Side-chain substitutions in a minibinder against an Aplysia GRK1-like kinase

A surface that mixes exposed hydrophobic side chains with charged groups and open backbone poses a chemical problem: a binder must cover the greasy parts without leaving buried polar atoms unpaired. Here that surface belongs to a GRK1-like rhodopsin kinase from Aplysia californica, and the binder is a 67-residue protein with a helix and a small β-sheet. All structures and changes in binding come from computational prediction, not from laboratory measurement.

Target sequence, possibly one domain of the protein: MIVLHCTATAVSLQSLHKKRIYHQDLRPQNILLIDSDVAFISDFGAASLLPEGCDKVDTWAAAPGFRGPEADQEGGPFCPFQLDTYSLAVTMWQVLSSLCPVKNKPLDPLDNIPPQYAALLRNLLLPDPDRRWTLDKFLTEALELHPDLSCLL

Starting binder: PLLAPFAEVLDKIAEAFKNKDAPEKEVIIPLPPPDDDPSVRGYRFRIRYEDGKLRTTLERVLVPVRQ

In silico complex, binder last:
């Protein structure tokens, strides 16, 4: 059930990114659980459209703890889609673990996260955005391991 | 598929970025009633671009058990 909600959120974010929209403020408060099987991304106040011909942005607004490490350094440019993906991964980790992230502490595997899903999620948490899995890669791998999630597509 | 009803929501979000002066948009997302509240029939999603930001709200749509 919770894995279905997390995967549904990832599918929704993938659809936003295909429209070149990035959210900038993904965190558990902005994920609404709608019904038993559906989650909705909300609060688009920081969201922006990436213009055609651009692939990077110079600023990032995500809350501390939800920003990819590349955004903690001064200056850009950053890939906004990879930063959104990192924020989503922290959000999923927090939702799946039922714990709050502790500032300056690593996110560790937790008893409440299925081990195969936790392993996939760590690839979205890689500190190098060029090594970090794209959302497309994550969803492909998640559906191979859990084919019942195909109901989301 | 469970997320098909949200495709219109995503289209409206994209449209709001393209036409920031458009009036508030509304999408009704019909969903099966949840187990704990059989009167809920879906959700109303509202979108307005205002003050340089995209403002959104989501509220439950309730229908009496018998109409």
């Amino acid at each position: 059930m919770i894995v279905l909600h997390c995967t549904a959120t990832a599918v929704s974010l993938q659809s936003l990114h295909k429209k070149r929209i990035y959210h900038q403020d993904l965190r558990p408060q902005n994920i609404l659980l709608i019904d038993s099987d559906v989650a909705f991304i909300s609060d688009f106040g920081a969201a922006s459209l990436l213009p055609e011909g651009c692939d990077k942005v110079d600023t990032w607004a995500a809350a501390p703890g939800f920003r990819g490490p590349e955004a903690d350094q001064e200056g850009g440019p950053f890939c906004p889609f990879q930063l959104d993906t990192y924020s989503l991964a922290v959000t999923m980790w927090q939702v799946l673990s039922s714990l709050c992230p502790v500032k300056n502490k690593p996110l560790d595997p937790l008893d409440n996260i299925p081990p195969q899903y936790a392993a996939l999620l760590r690839n979205l948490l890689l500190p190098d955005p060029d090594r970090r899995w794209t959302l497309d890669k994550f969803l492909t791998e998640a559906l191979e391991l859990h084919p019942d999630l195909s109901c989301l597509l | 598929p469970l997320l098909a009803p949200f495709a219109e929501v995503l289209d409206k979000i994209a449209e709001a970025f393209k036409n920031k002066d458009a009036p508030e948009k509304e999408v009704i997302i019909p969903l099966p009633p949840p187990d704990d509240d059989p009167s809920v029939r879906g959700y109303r999603f509202r979108i307005r671009y205002e003050d340089g930001k995209l403002r959104t709200t989501l509220e439950r749509v309730l229908v009496p058990v018998r109409q």

Each step modifies the parent sequence, meaning the best design so far. Target residues are labelled as such, and all others belong to the binder.

Step 1, L3I/F17N, is predicted to diminish binding greatly. In the parent's helix, L3 rests against target A8, V11 and L152, while F17 covers target I21, A47, S48 and L49. The variant cannot be placed reliably. A small polar asparagine plausibly fails to replace the aromatic ring, although L3I may contribute.

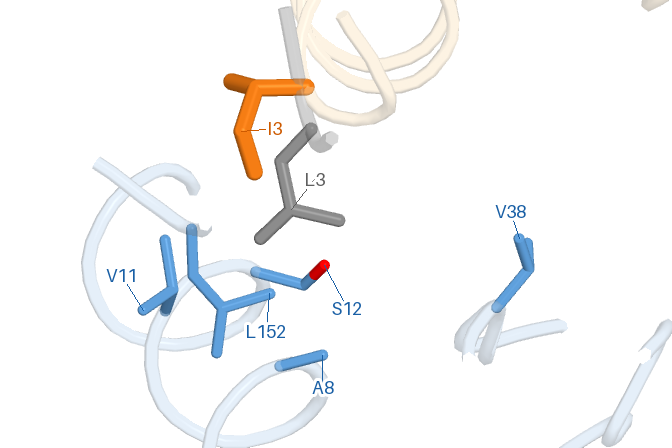
L3I near target A8, V11 and L152, with the old side chain gray, the new one orange and target residues blue. Here and below, any dashes link polar atoms that lie close in one sampled model; a bond that most other predictions lack is treated as absent in the text.

Step 2, L2Y/D11N/A14K/L58A, gives a large predicted loss. The parent's L2 meets target D37 and L152, D11 forms a salt bridge with target K19, and L58 touches target F40. No dependable complex emerges, but removing an acid and adding a lysine near target K19 could be electrostatically unfavorable.

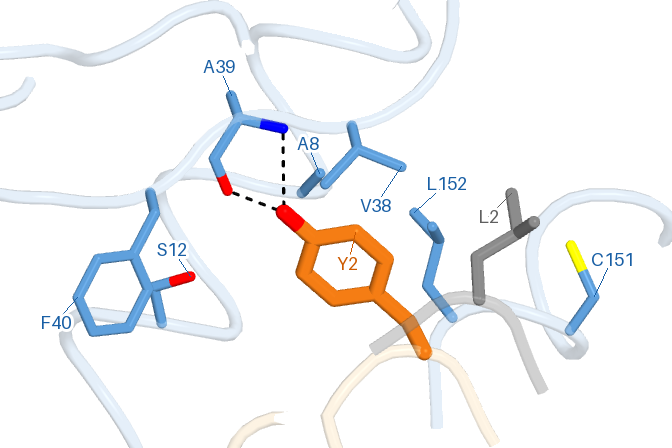
L2Y near target V38, C151 and L152.

In step 3, the helix substitutions F6Y/A14Y are predicted to boost binding, and both are carried forward. Y6 keeps the ring contact with target F40, gives up target I34 and V38, and hydrogen-bonds to the backbone of target I41. Whereas A14 only grazes the surface, Y14 lies against target K19, I21 and L49. Either tyrosine could outweigh the contacts lost at L3, V9 and L58.

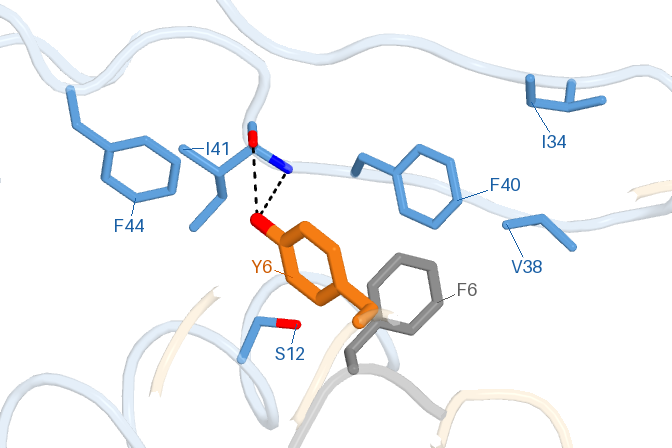
F6Y with target I34, V38, F40 and I41.

Step 4 introduces L3M/L54H, a predicted loss. M3 reaches target V38, and H54 in the third strand makes a backbone hydrogen bond with target G45, where both leucines had made only glancing contact. However, Y6 loses its bond to target I41, which may offset these additions.

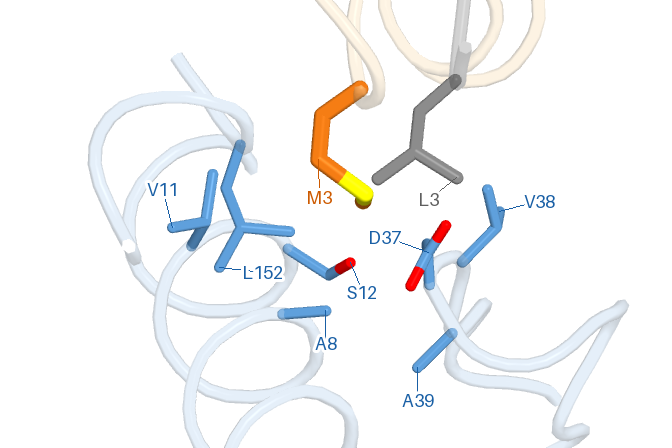
L3M with target A8, V38 and L152.

Step 5, A7E/L10A/S39T/L62I, yields a predicted gain and becomes the parent sequence. L10 had contacted target L16 and F44, whereas A10 sits against target S15 and L16. The Y6 hydrogen bond moves to the backbone of target A39, I13 replaces Y14 against target I21, and binder K18 reaches target L49. E7 merely brushes target S15, and T39 and I62 make no lasting contact. The smaller alanine may let the helix settle differently, though its effect is not isolated.

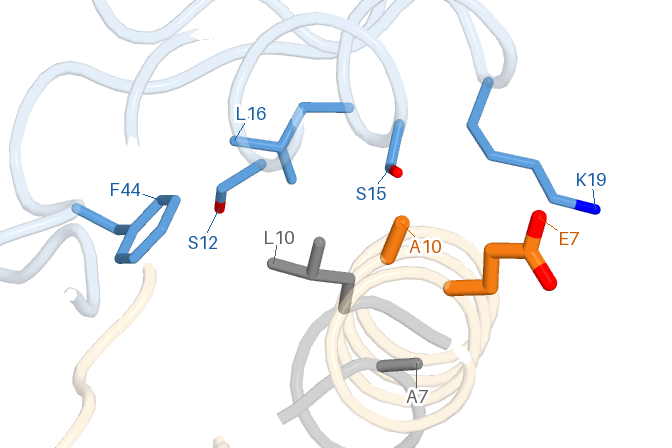
L10A and A7E with target S15, L16 and K19.

With I13Y/F17M/Y43L, step 6 is predicted to diminish binding. Y13 retains target F44 but loses target I21, while M17 keeps the partners of F17. In the sheet, L43 adds target F40, but F45 leaves target F44 and L58 leaves target F40. The hydrophobic surfaces seem to fit less well overall.

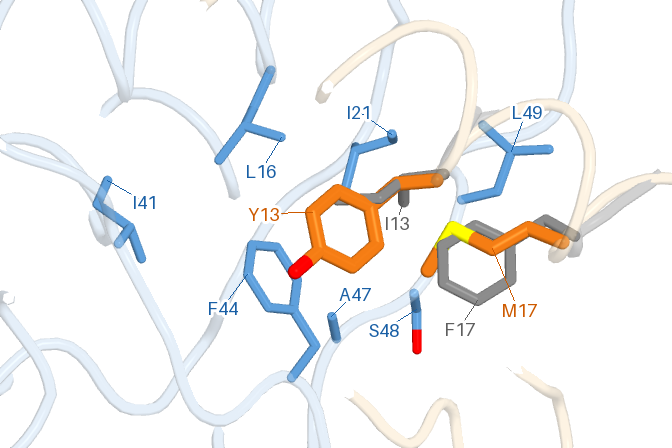
F17M and I13Y with target I21, F44 and L49.

Step 7, D11E/I13M/F45L/K53G, leaves predicted binding essentially unchanged, and the parent is kept. E11 preserves the salt bridge with target K19, suggesting that either acid serves. M13 loses target I21 and L45 loses target F44, so these contacts are either dispensable or compensated here.

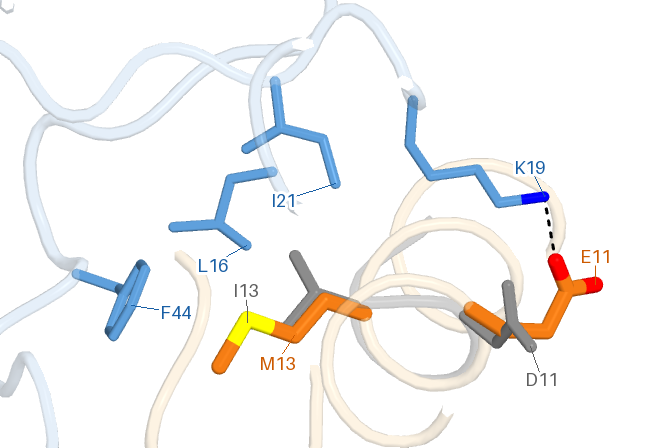
I13M and D11E with target K19, I21 and F44.

In step 8, I29Y/L58I makes no appreciable difference to predicted binding and is not retained. Y29, in the first strand, adds target V38 to the existing contact with target F40. I58 meets target L32 and F40 as leucine does, consistent with a conservative exchange.

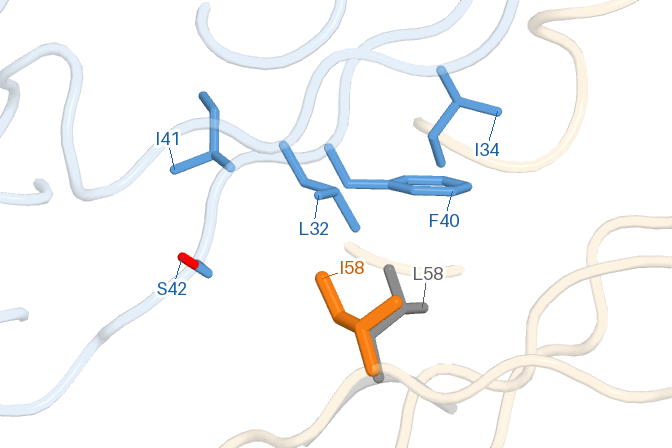
L58I with target L32, I34 and F40.

Step 9, P1F/I13L, brings a predicted loss. The terminal proline only skims target L153, whereas F1 spreads over target L4, H5, A8, D37 and L152. Meanwhile L13 loses target I21, and the Y6 hydrogen bond returns from target A39 to target I41. The added contact may come at the expense of how the helix sits.

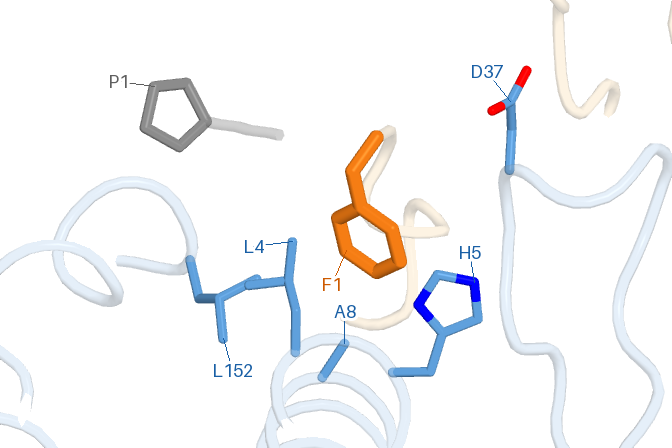
P1F with target L4, H5, A8, D37 and L152, the old binder overlaid on the new pose.

L3N/D11L, in step 10, is predicted to diminish binding. N3 gives up the leucine's contact with target L153, and L11 touches target K19 but cannot pair with its charge. The binder shifts, and Y6 loses its bond to target A39. The missing polar interactions are a plausible cause.

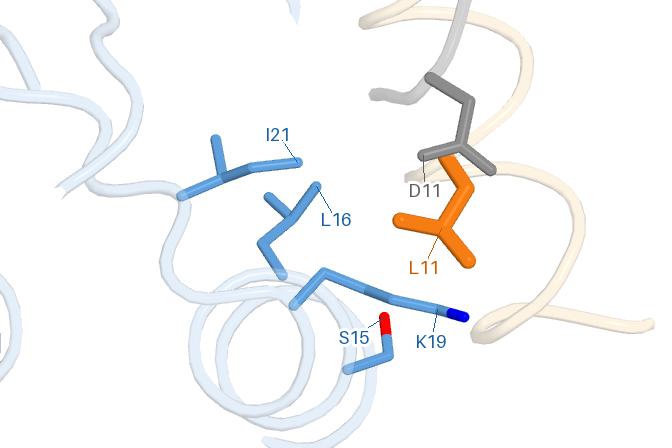
D11L with target S15, L16 and K19, the old binder overlaid on the new pose.

Step 11 combines E7A/F17M/L31N, for a predicted loss. M17 misses target L49, which the phenylalanine covers, and F45 parts from target F44. Position 7 remains peripheral. New hydrogen bonds from loop residue N31 and from Y43 to target D35 apparently do not repay the reduced hydrophobic contact.

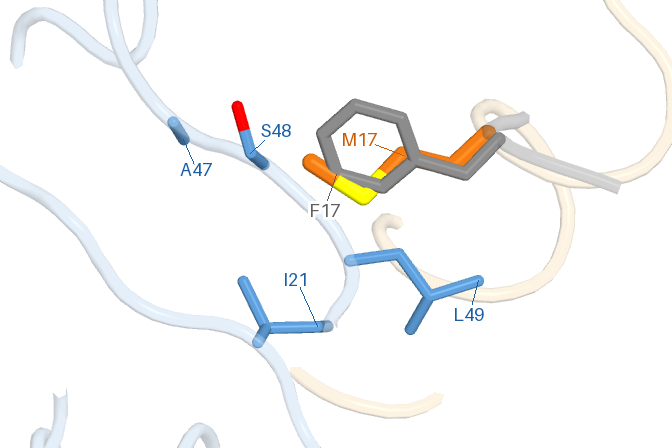
F17M with target I21, A47, S48 and L49.

For step 12, L3V/F17W/I29L/Y43F, the predicted loss is large. W17 no longer reaches target I21, and V3 contacts target L152 instead of target L153, while L29 and F43 keep their partners. Y6, A10 and K18 also lose interactions, suggesting that the bulky indole or the β-branched valine disturbs the seating of the whole helix.

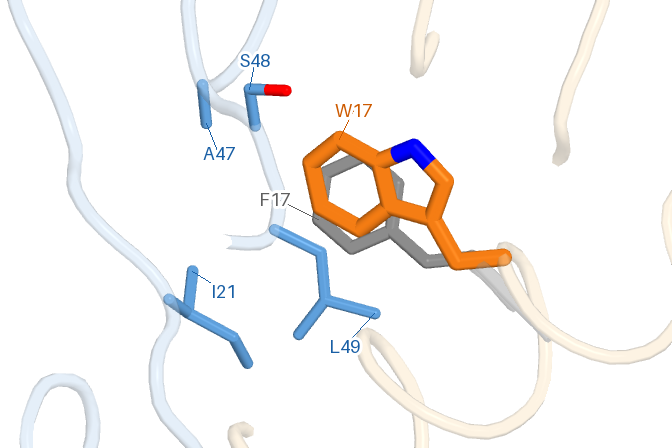
F17W with target I21, A47, S48 and L49.

Step 13, D11N/F17T/L54F, is predicted to diminish binding. N11 reduces the salt bridge with target K19 to a hydrogen bond. The short T17 vacates most of the patch that F17 occupies, and binder K18 loses target L49. F54 extends from target F44 onto target A47 and S48, but this partial replacement appears insufficient.

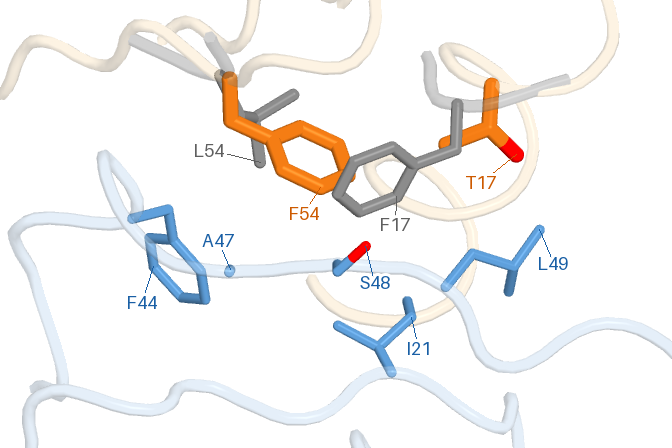
L54F and F17T with target F44, A47, S48 and L49.

In step 14, P1S/L3Q/V9I is predicted to boost binding, and all three substitutions enter the parent sequence. S1 hydrogen-bonds to the backbone of target L153. Q3 stays against that residue and adds a main-chain hydrogen bond with target L152. I9, slightly longer than valine, reaches target F40, although F45 loses target F44. The gain may reflect a better-anchored N-terminus, the new hydrophobic contact, or both.

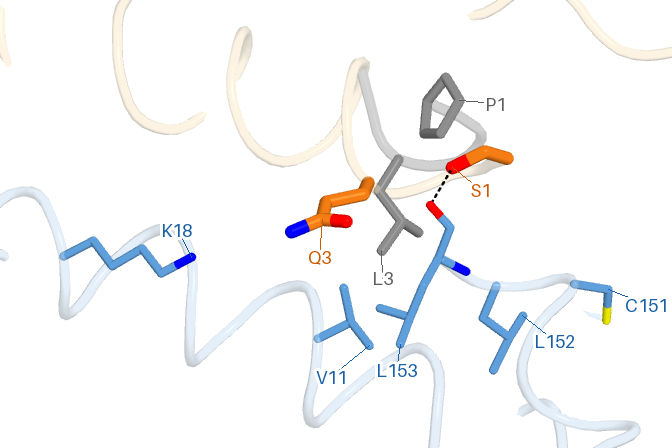
L3Q and P1S with target C151, L152 and L153.

Step 15, I13Y/T56Y, produces a large predicted loss. Y13 again lacks the contact with target I21. In the third strand, Y56 meets target S42 in place of target F44, and L58 loses target L32. Two large rings may crowd the region around target F44, and a new salt bridge from E7 to target K18 does not compensate.

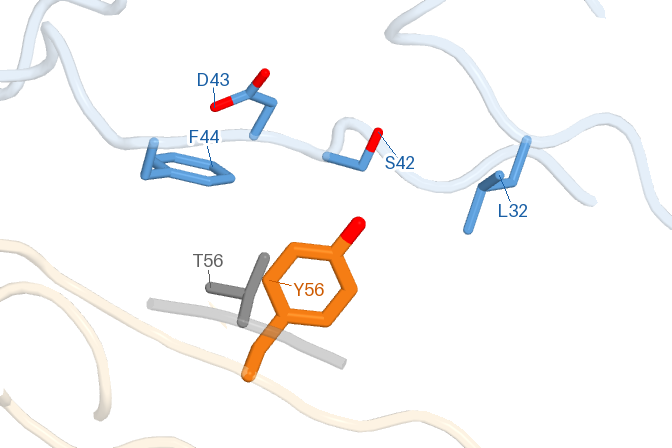
T56Y with target L32, S42 and F44.

Step 16, Q3E/I9V/L31F/F45L, is predicted to diminish binding. E3 disengages, and both it and L2 lack the parent's backbone bonds to target L152. V9 hardly reaches target F40, L45 leaves it, and F31 loses the leucine's contact with target V38. Both the terminal anchor and the hydrophobic cover recede, so no single cause stands out.

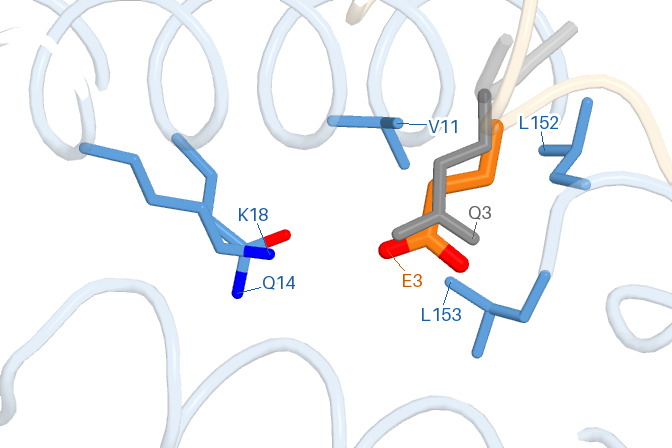
Q3E with target K18, L152 and L153.

The best design overall is that of step 14, carrying P1S/L3Q/F6Y/A7E/V9I/L10A/A14Y/S39T/L62I. Its predicted gain over the start is large, and its interface is modelled with confidence.

Final binder: SLQAPYEEIADKIYEAFKNKDAPEKEVIIPLPPPDDDPTVRGYRFRIRYEDGKLRTTLERVIVPVRQ

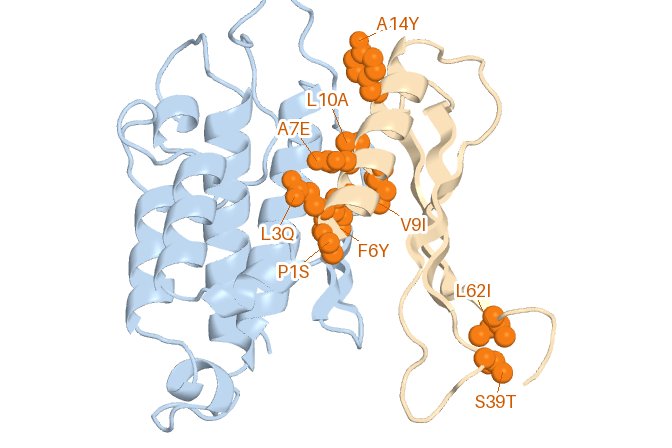
The final complex, with the target pale blue, the binder pale orange and side chains that differ from the start as orange spheres.

Against this target, the predictions favor a helix that presents side chains of well-matched size, though every preference is inferred from combined substitutions. Tyrosine at position 6 covers target F40 while bonding to nearby backbone, supported by isoleucine at 9 and a small residue at 10. Isoleucine at 13 spans target I21 and F44, while tyrosine at 14 and phenylalanine at 17 cover the loop around target L49. An acid at 11 pairs with target K19, and the N-terminus, with S1 and Q3, hydrogen-bonds to the target's C-terminal backbone. From the sheet, I29, Y43, F45, L54, T56 and L58 supply largely nonpolar cover for target L32, I34, F40 and F44.

The predictions disfavor variants that replace F17, remove the charge at position 11, or put tyrosine at 13 or 56. Added contacts are no guarantee of a predicted gain, particularly when the helix or the N-terminus loses interactions it already has.